Step by step through a minibinder for a bacterial DUF1330 domain-containing protein

The target is a DUF1330 domain-containing protein from Bacteria.

Target sequence: MSTFVFATAEYTDKAEYNRYVELSTPIFMREGVKVLGNDETAKFSGIDGEKAILLEFRDQAHMRHFFALPDYQAAAKHRDAGAKMRMVTFRRMPAL

Starting binder sequence: SEEEEEEGLGYLRQTGMDPEEAIEEFLEAMGVSDAELKLRVLRALLREVDALIEEGDSRAKRRYKRALERLRRRVRREYRRELEEEEEQ

Computed backbone of the complex, before any changes:
Amino acid sequence: MSTFVFATAEYTDKAEYNRYVELSTPIFMREGVKVLGNDETAKFSGIDGEKAILLEFRDQAHMRHFFALPDYQAAAKHRDAGAKMRMVTFRRMPAL
Amino acid sequence: SEEEEEEGLGYLRQTGMDPEEAIEEFLEAMGVSDAELKLRVLRALLREVDALIEEGDSRAKRRYKRALERLRRRVRREYRRELEEEEEQ
Repeated sequence: MSTFVFATAEYTDKAEYNRYVELSTPIFMREGVKVLGNDETAKFSGIDGEKAILLEFRDQAHMRHFFALPDYQAAAKHRDAGAKMRMVTFRRMPAL
Repeated sequence: SEEEEEEGLGYLRQTGMDPEEAIEEFLEAMGVSDAELKLRVLRALLREVDALIEEGDSRAKRRYKRALERLRRRVRREYRRELEEEEEQ
């Protein structure tokens, strides 16, 4: 069953965030992660953010594998240096 | 079969579109719109595909590499024109 990651970002250093984008894009492409949303025009109510991000992984094992990748972890240091991130993970609801 | 995507070509495996169009859509999805950032990302993607080819060459990987090279050349031409226009103002 597929797994979602929803995140919000508030930029603190766009150059560092762009370094994360540069390093992580090949990893996202290689792993086949679906980027369902990456939207700086998103409207926020009840929570703070400048950008909303929605990812879909094949399952929880794929998600855990992805976030454990050493090259992703190295890239993610630039993400955290460039933005205040908040994240929640949850499963896709089964369809009948 | 060789016409299916190889290991390491995950996103391209999920789409049936022209590789250059698929790459542009993926860059848009990643928020890569600035020409300077695009060039850095395309260079990184080229390094990744070269590594994949070294591990095991295939028509799919070569097709992907050619699409990256074409896109990089196009973006470089656009970026150079932008710089020249700024110098002329």

Every structure and every binding outcome described here was computed from modeled complexes of the two proteins; none was measured.

Step 1 changed the parent sequence, meaning the best design so far, with A29Y and L37N. A29, in helix 3 of the binder, packed on the target's V35, and its backbone hydrogen-bonded to the target's N38. L37, in helix 4, packed on the target's N18. Binding to the target was what was examined for the A29Y, L37N variant, and the predicted result was a large loss relative to the parent sequence, which stayed in place. The model did not settle on a trustworthy placement for either new residue. A likely reason is bulk, since tyrosine is far larger than the alanine it replaced, but L37N came with it and the two cannot be separated.

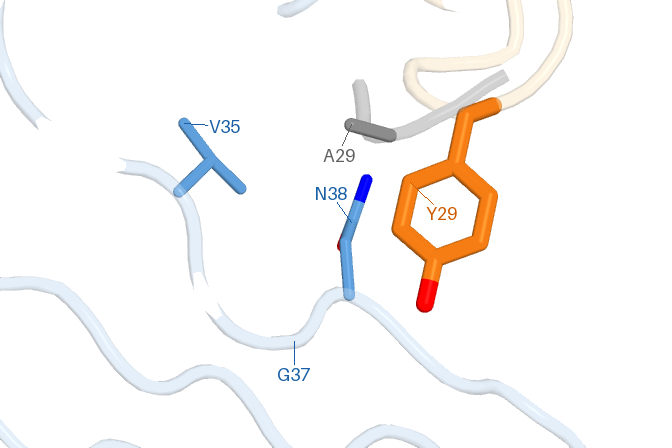
A29Y in the binder, with the old side chain in gray, the new one in orange and the target's V35, G37 and N38 in blue. Here and below, any dashes link polar atoms that lie close in one sampled model; the discussion ignores those that don't recur across predictions.

Step 2 paired F26I with M30F, both in helix 3 of the binder. F26 packed on the target's T25, F28 and M29. M30 packed on T25 and F28 of the target, and its backbone hydrogen-bonded to the target's N38. With F26I and M30F, the binder was predicted to bind the target much less avidly, so the parent sequence was kept. F30 held its earlier contacts and added the target's M29 and V35, but I26 kept only M29. The whole pose shifted, and Y11 and Q14 of the binder lost hydrogen bonds to the target's M29 and G32. Isoleucine is smaller than phenylalanine, which may explain the lost packing on the target's T25.

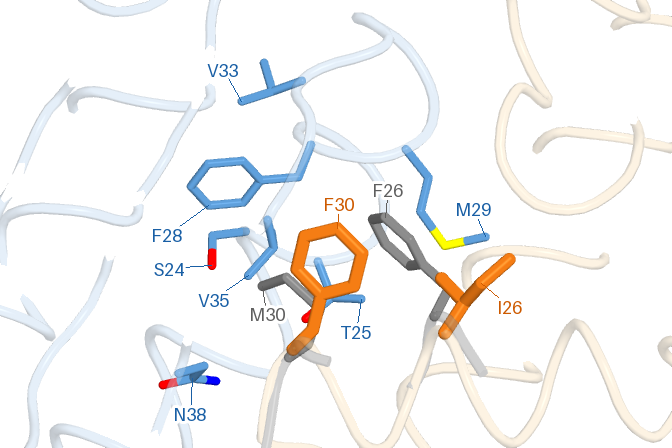
F26I and M30F in the binder, with the target's S24, T25, F28, M29, V33, V35 and N38.

Step 3 combined G10P and V41D. G10, in helix 2 of the binder, made only marginal contact with the target's M29, R30 and G32. V41, in helix 4, packed on the target's E22 and T25. G10P and V41D in the binder were expected to lower affinity for the target strongly, and neither was carried forward. No reliable pose emerged for the new residues. The probable trouble is charge: D41 puts an acid where valine had packed against the target's own acid, E22. G10P may have contributed too, and this pair does not show how much.

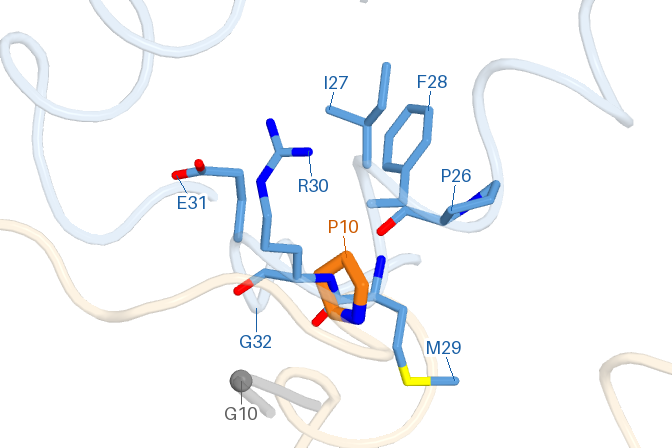
G10P in the binder, laid onto the earlier design's pose, with the target's P26, I27, F28, M29, R30, E31 and G32.

Step 4 introduced V32N and A44V. V32, in a loop of the binder, grazed the target's V21 and T25, while A44, in helix 4, grazed the target's E22 and P26. The V32N, A44V variant of the binder was predicted to engage the target far less strongly than the parent sequence did, and the parent stood. Taken alone, the new contacts look favorable: N32 formed a hydrogen bond to the target's T25, and V44 packed on the target's P26. Elsewhere, though, Y11 of the binder lost both its backbone hydrogen bond and its packing on the target's M29. That loss is the only visible hint, and the contacts do not truly explain the size of the drop.

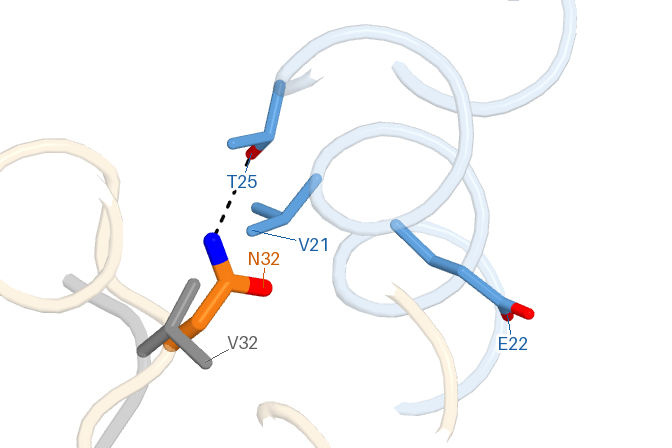
V32N in the binder, with the target's V21, E22 and T25.

Step 5 made three mutations away from the interface: E55R in helix 4 of the binder, and K61A and E69R in helix 5. None of the old residues had a lasting contact with the target. Applied to the parent sequence, E55R, K61A and E69R were predicted to disfavor binding, and all three were dropped. The new residues did not touch the target either. Instead, the binder's E48 lost its packing on the target's P26 and came close to the target's D71. Two acids near each other repel, which may account for part of the loss.

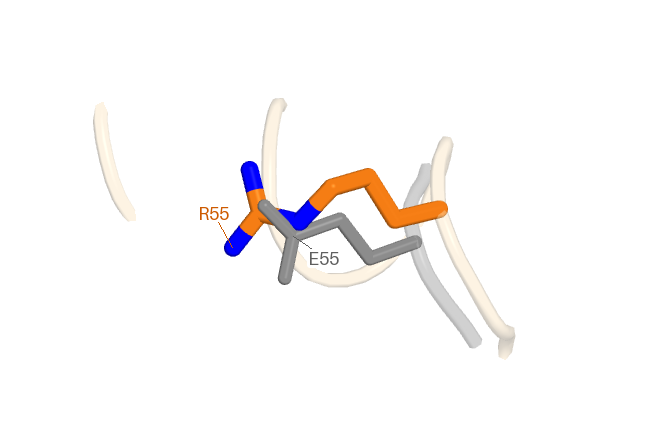
E55R in the binder, with the old binder laid onto the new pose and no target residue close enough to be drawn.

Step 6 tried L46E together with E55R, both in helix 4 of the binder. Neither L46 nor E55 had a steady contact with the target. Here is what L46E and E55R were predicted to do to this binder: they raised its affinity, and the pair became part of the parent sequence. The new residues stayed clear of the target. Nearby, the binder's L45 gained packing on the target's T25 and its E48 gained packing on the target's M29, while Y11 and Q14 gave up contacts with the target's M29 and G32. Swapping an exposed greasy leucine for a charged residue may suit the solvent better, but the pair leaves the credit undivided. The same E55R had been part of the losing trio in step 5, so its effect seems to depend on its company.

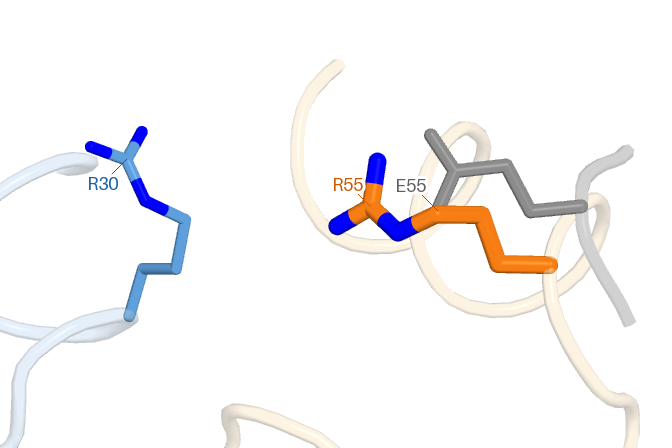
E55R in the binder, with the target's R30.

Step 7 applied A29F and R55Y. A29 still packed on the target's V35 and hydrogen-bonded through its backbone to the target's N38; R55, in helix 4 of the binder, touched nothing on the target. Binding to the target was examined for the A29F, R55Y variant, and the predicted result was a plain loss relative to the parent sequence, which was retained. F29 kept both of alanine's contacts, and Y55 made none. The binder's L45 lost its packing on the target's T25, and E48 lost its packing on the target's P26 and M29. As with tyrosine at 29, the bulk of the new ring is a plausible cause, though R55Y may share the blame.

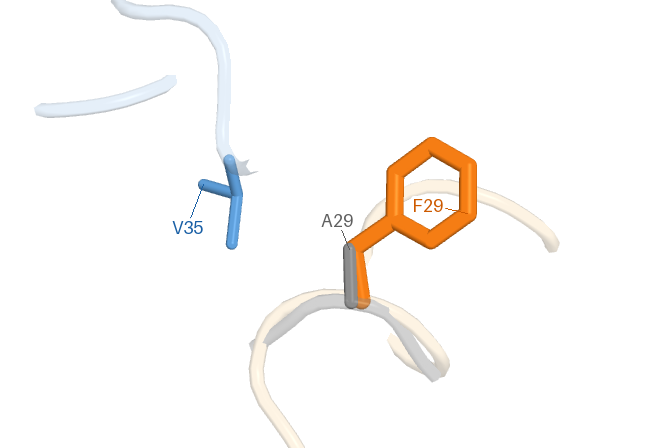
A29F in the binder, with the target's V35.

Step 8 shortened two leucines in helix 4 of the binder, L45A and L52V. L45 packed on the target's T25, P26 and M29, whereas L52 had no steady contact with the target. With L45A and L52V, the binder was predicted to bind the target much less avidly, and the parent sequence was unchanged. A45 reached only the target's M29, and V52 reached nothing. The binder's L12 and L37 also lost their packing on the target's M29 and N18. The small alanine probably left too little greasy surface to cover what leucine had covered.

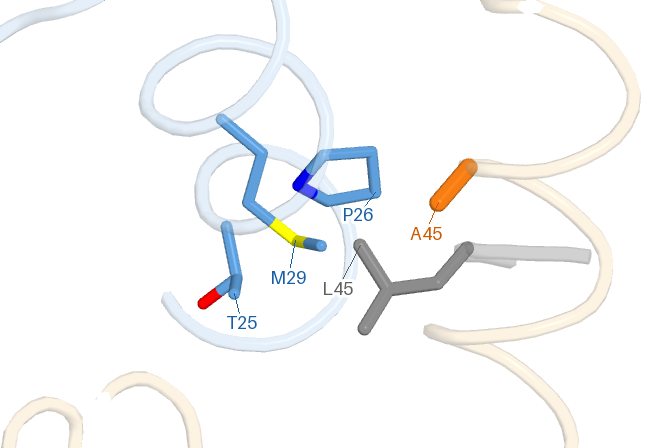
L45A in the binder, with the target's T25, P26 and M29.

Step 9 brought in L12Y and V32G. L12, in helix 2 of the binder, packed on the target's M29, and the loop residue V32 lightly touched the target's V21. L12Y and V32G in the binder were expected to lower affinity for the target strongly, so neither was kept. Y12 and G32 had no steady contact with the target, F26 of the binder let go of the target's F28 and M29, and the backbone hydrogen bond from A29 to the target's N38 disappeared. Tyrosine is larger and more polar than leucine, which may be why it did not take over leucine's place on M29.

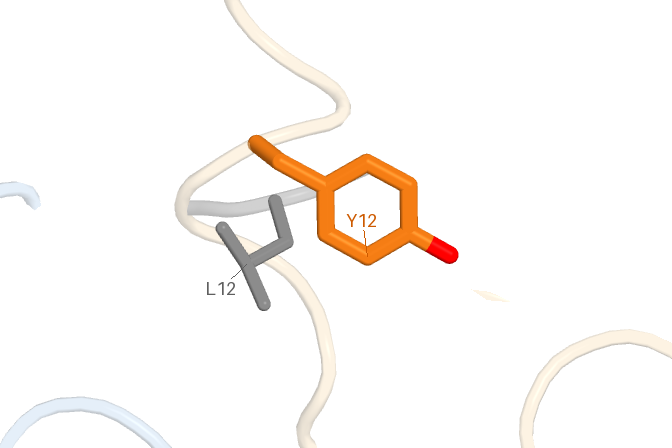
L12Y in the binder, with the old binder laid onto the new pose and no target residue close enough to be drawn.

Step 10 made A35N and D50E, both in helix 4 of the binder. Neither A35 nor D50 had a steady contact with the target. The A35N, D50E variant of the binder was predicted to engage the target more strongly than the parent sequence did, and it became the new parent. N35 and E50 did not touch the target, and no contact elsewhere was seen to change. D50E keeps its negative charge and A35N adds polarity, but the contacts offer no explanation for the gain.

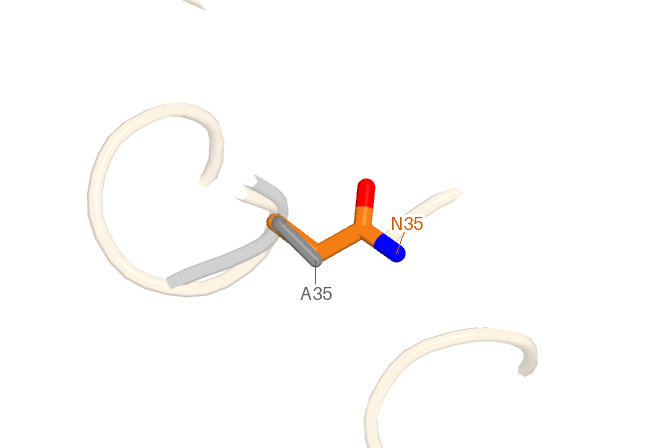
A35N in the binder, with no target residue close enough to be drawn.

Step 11 put G31S beside V41M. G31, in a loop of the binder, barely met the target's N38, and V41 packed on the target's E22 and T25. Applied to the parent sequence, G31S and V41M were predicted to disfavor binding strongly, and both were left behind. S31 packed on the target's E40, and M41 traded the target's E22 for V21 while holding T25. Meanwhile the binder's F26 lost its packing on the target's F28 and M29. Methionine is longer than valine and may have crowded this spot, though G31S could equally be responsible.

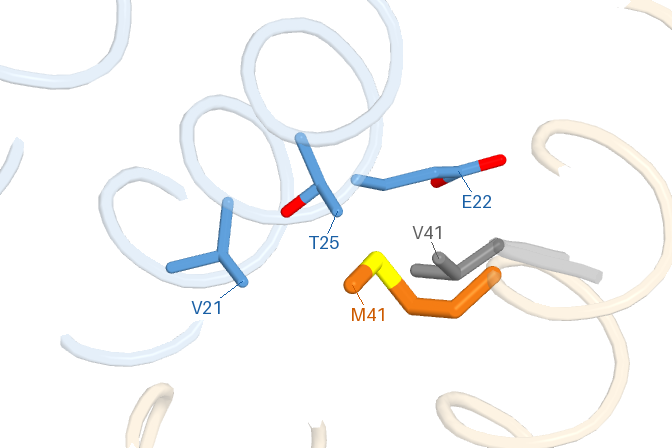
V41M in the binder, with the target's V21, E22 and T25.

Step 12 joined E7W to A29Y. E7, in a loop of the binder, had no steady contact with the target, and A29 held its usual packing on the target's V35 and backbone hydrogen bond to N38. Here is what E7W and A29Y were predicted to do to this binder: they lowered its affinity by a large margin, and the parent sequence remained. W7 only skimmed the target's M29 and G32. Y29 kept the backbone hydrogen bond but lost the packing on V35. This is in line with the earlier steps, where a bulky ring at 29 also went with a loss, though always with a partner mutation.

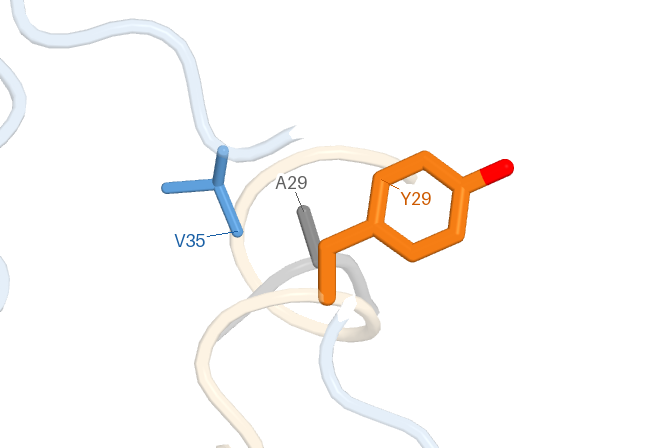
A29Y in the binder, with the target's V35.

Step 13 applied D18E, E25A and F26L. D18, in a loop of the binder, and E25, in helix 3, had no steady contact with the target, while F26 packed on the target's T25, F28 and M29. Binding to the target was examined for the D18E, E25A, F26L variant, and the predicted result was a gain over the parent sequence, so all three were carried forward. L26 kept the target's T25 and M29 and gave up F28; E18 and A25 touched nothing. The binder's Y11 moved from the target's K34 to M29, with both packing and a backbone hydrogen bond. Leucine is greasy and slimmer than phenylalanine, which may have let the helices settle, but three mutations share the result.

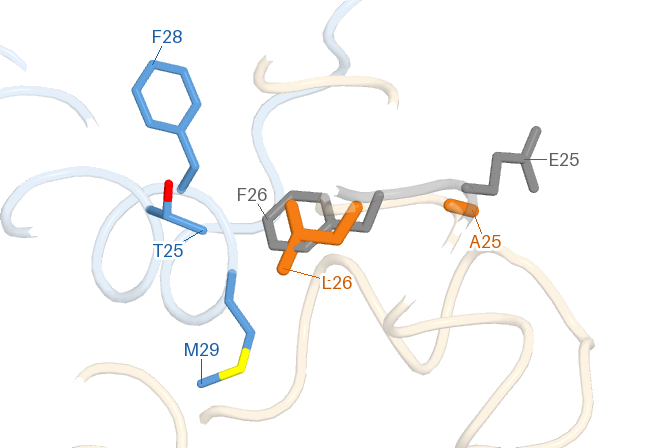
E25A and F26L in the binder, with the target's T25, F28 and M29.

Step 14 tested M30Y with L45V. M30 packed on the target's T25 and F28, with a backbone hydrogen bond to N38, and L45 packed on the target's T25, P26 and M29. With M30Y and L45V, the binder was predicted to bind the target much less avidly, and the parent sequence held. Y30 kept all of methionine's contacts and added the target's V35, but V45 lost T25, and the binder's L26 lost its packing on the target's M29. Valine's shorter side chain is a likely reason for the lost contact at 45.

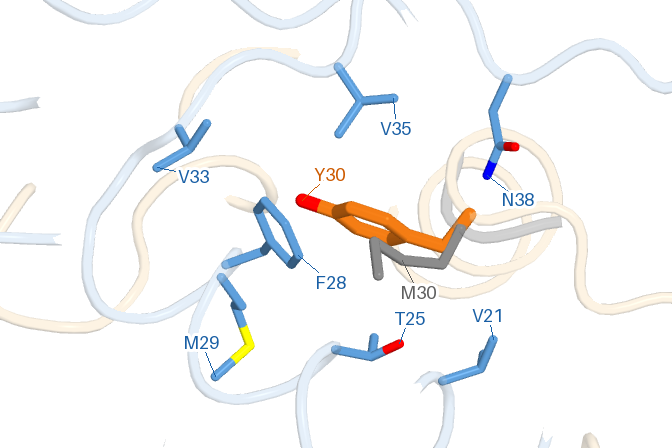
M30Y in the binder, with the target's V21, T25, F28, M29, V33, V35 and N38.

Step 15 changed V32L and L37G. V32 just brushed the target's V21, and L37 packed on the target's N18. V32L and L37G in the binder were expected to lower affinity for the target strongly, and the parent sequence was not altered. L32 packed on the target's V21 and T25, yet G37 had little more than a touch on E22. The binder's Y11 also lost its hold on the target's M29. Glycine has no side chain with which to replace leucine's packing, a probable part of the cause.

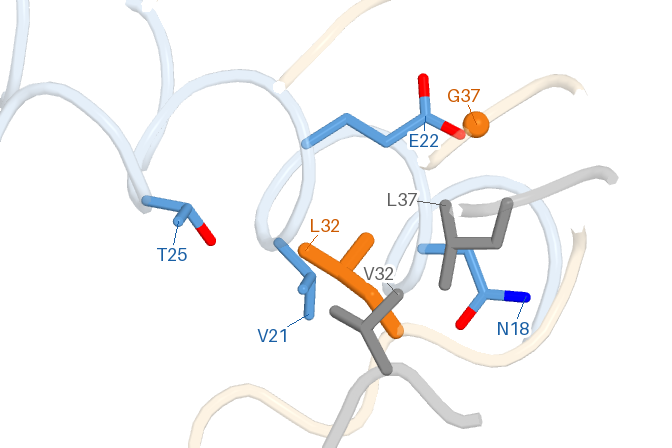
V32L and L37G in the binder, with the target's N18, V21, E22 and T25.

Step 16 set G8D alongside L26V. G8, in a loop of the binder, made slight contact with the target's M29 and R30, and L26 packed on the target's T25 and M29. The G8D, L26V variant of the binder was predicted to engage the target less strongly than the parent sequence did, and it was not adopted. D8 still made slight contact with the target's R30, but V26 scarcely reached T25 and lost M29. Valine is shorter than leucine, which fits the lost packing.

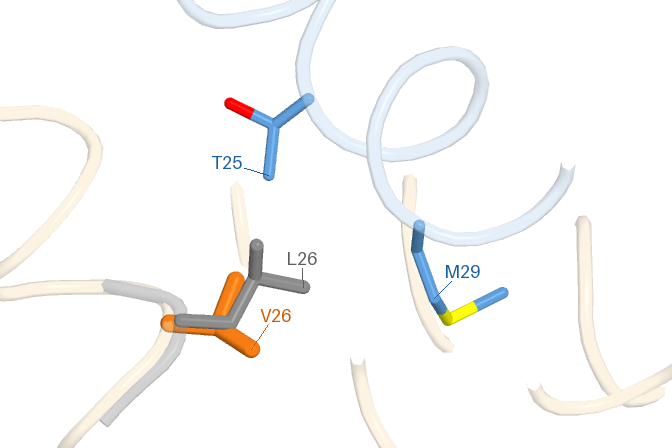
L26V in the binder, with the target's T25 and M29.

Step 17 made two conservative mutations in helix 4 of the binder, L45I and E48D. L45 packed on the target's T25, P26 and M29; E48 packed on P26 and M29 and formed a salt bridge with the target's R30. Applied to the parent sequence, L45I and E48D were predicted to disfavor binding, and the parent was kept. I45 lost the target's P26. D48 kept the salt bridge but lost M29, perhaps because aspartate is shorter than glutamate.

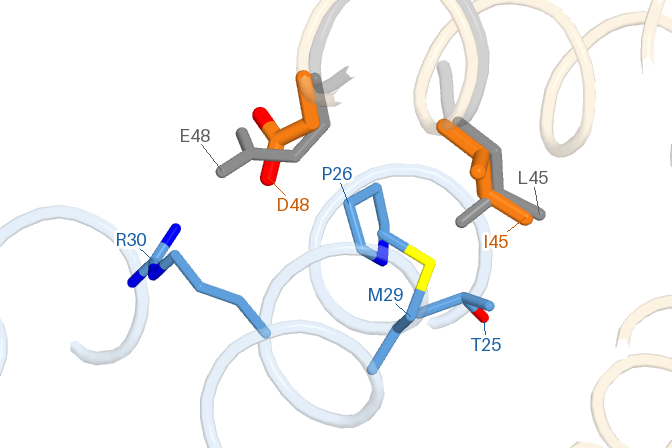
L45I and E48D in the binder, with the target's T25, P26, M29 and R30.

Step 18 combined G8A, L26H and A44R. G8 lightly met the target's M29 and R30, L26 packed on the target's T25 and M29, and A44 packed on the target's P26. Here is what G8A, L26H and A44R were predicted to do to this binder: they lowered its affinity by a large margin, and the parent sequence stood. A8 barely met R30. The side chain of H26 hydrogen-bonded to the backbone of the target's T25 and M29, and R44 formed a salt bridge with the target's E22 while sitting near the like-charged R19. The binder's Y11, L45 and E48 each lost a contact. A polar histidine in a greasy spot is one plausible reason.

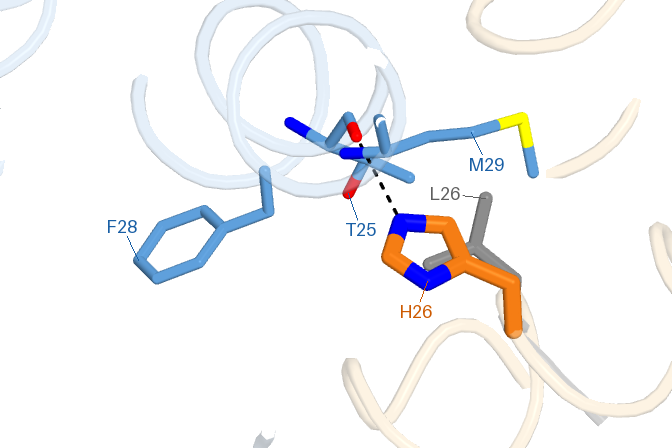
L26H in the binder, with the target's T25, F28 and M29.

The best design overall was therefore the parent sequence set at step 13. It carries D18E, E25A, F26L, A35N, L46E, D50E and E55R, and its binding was predicted to be far better than that of the starting design.

Final binder sequence: SEEEEEEGLGYLRQTGMEPEEAIEALLEAMGVSDNELKLRVLRALEREVEALIERGDSRAKRRYKRALERLRRRVRREYRRELEEEEEQ

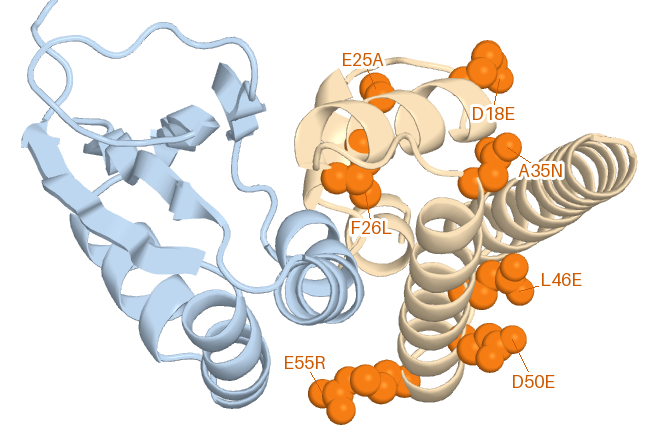
The whole final complex, with the target in pale blue, the binder in pale orange and the side chains that differ from the start as orange spheres.

What the predictions favor for this target is a snug, greasy contact centered on its T25, P26, F28 and M29, with charge pairs at the rim. In the binder, L12, L26, M30, L37, V41 and L45 carry that contact. Position 26 favored leucine; isoleucine, valine and histidine there all came with losses. At 45, alanine, valine and isoleucine each fell short of leucine. M30 is best left alone, since phenylalanine and tyrosine went with large losses even while adding contacts. Position 29 favored a small residue beside the target's V35, and its backbone hydrogen bond to N38 is worth keeping. At the rim, E48 pairs with the target's R30 and R40 with its E22; R40 was never varied. An acid facing E22 is best avoided, as are polar or missing side chains at 37. V32, A44 and the glycines at 8, 10 and 31 also did not improve when changed. Nearly all of these mutations were made in company, so each lesson is a leaning, not a proof. Away from the interface, polar or charged substitutions in helix 4 accompanied gains, but the contacts do not say why, and E55R went with both a gain and a loss.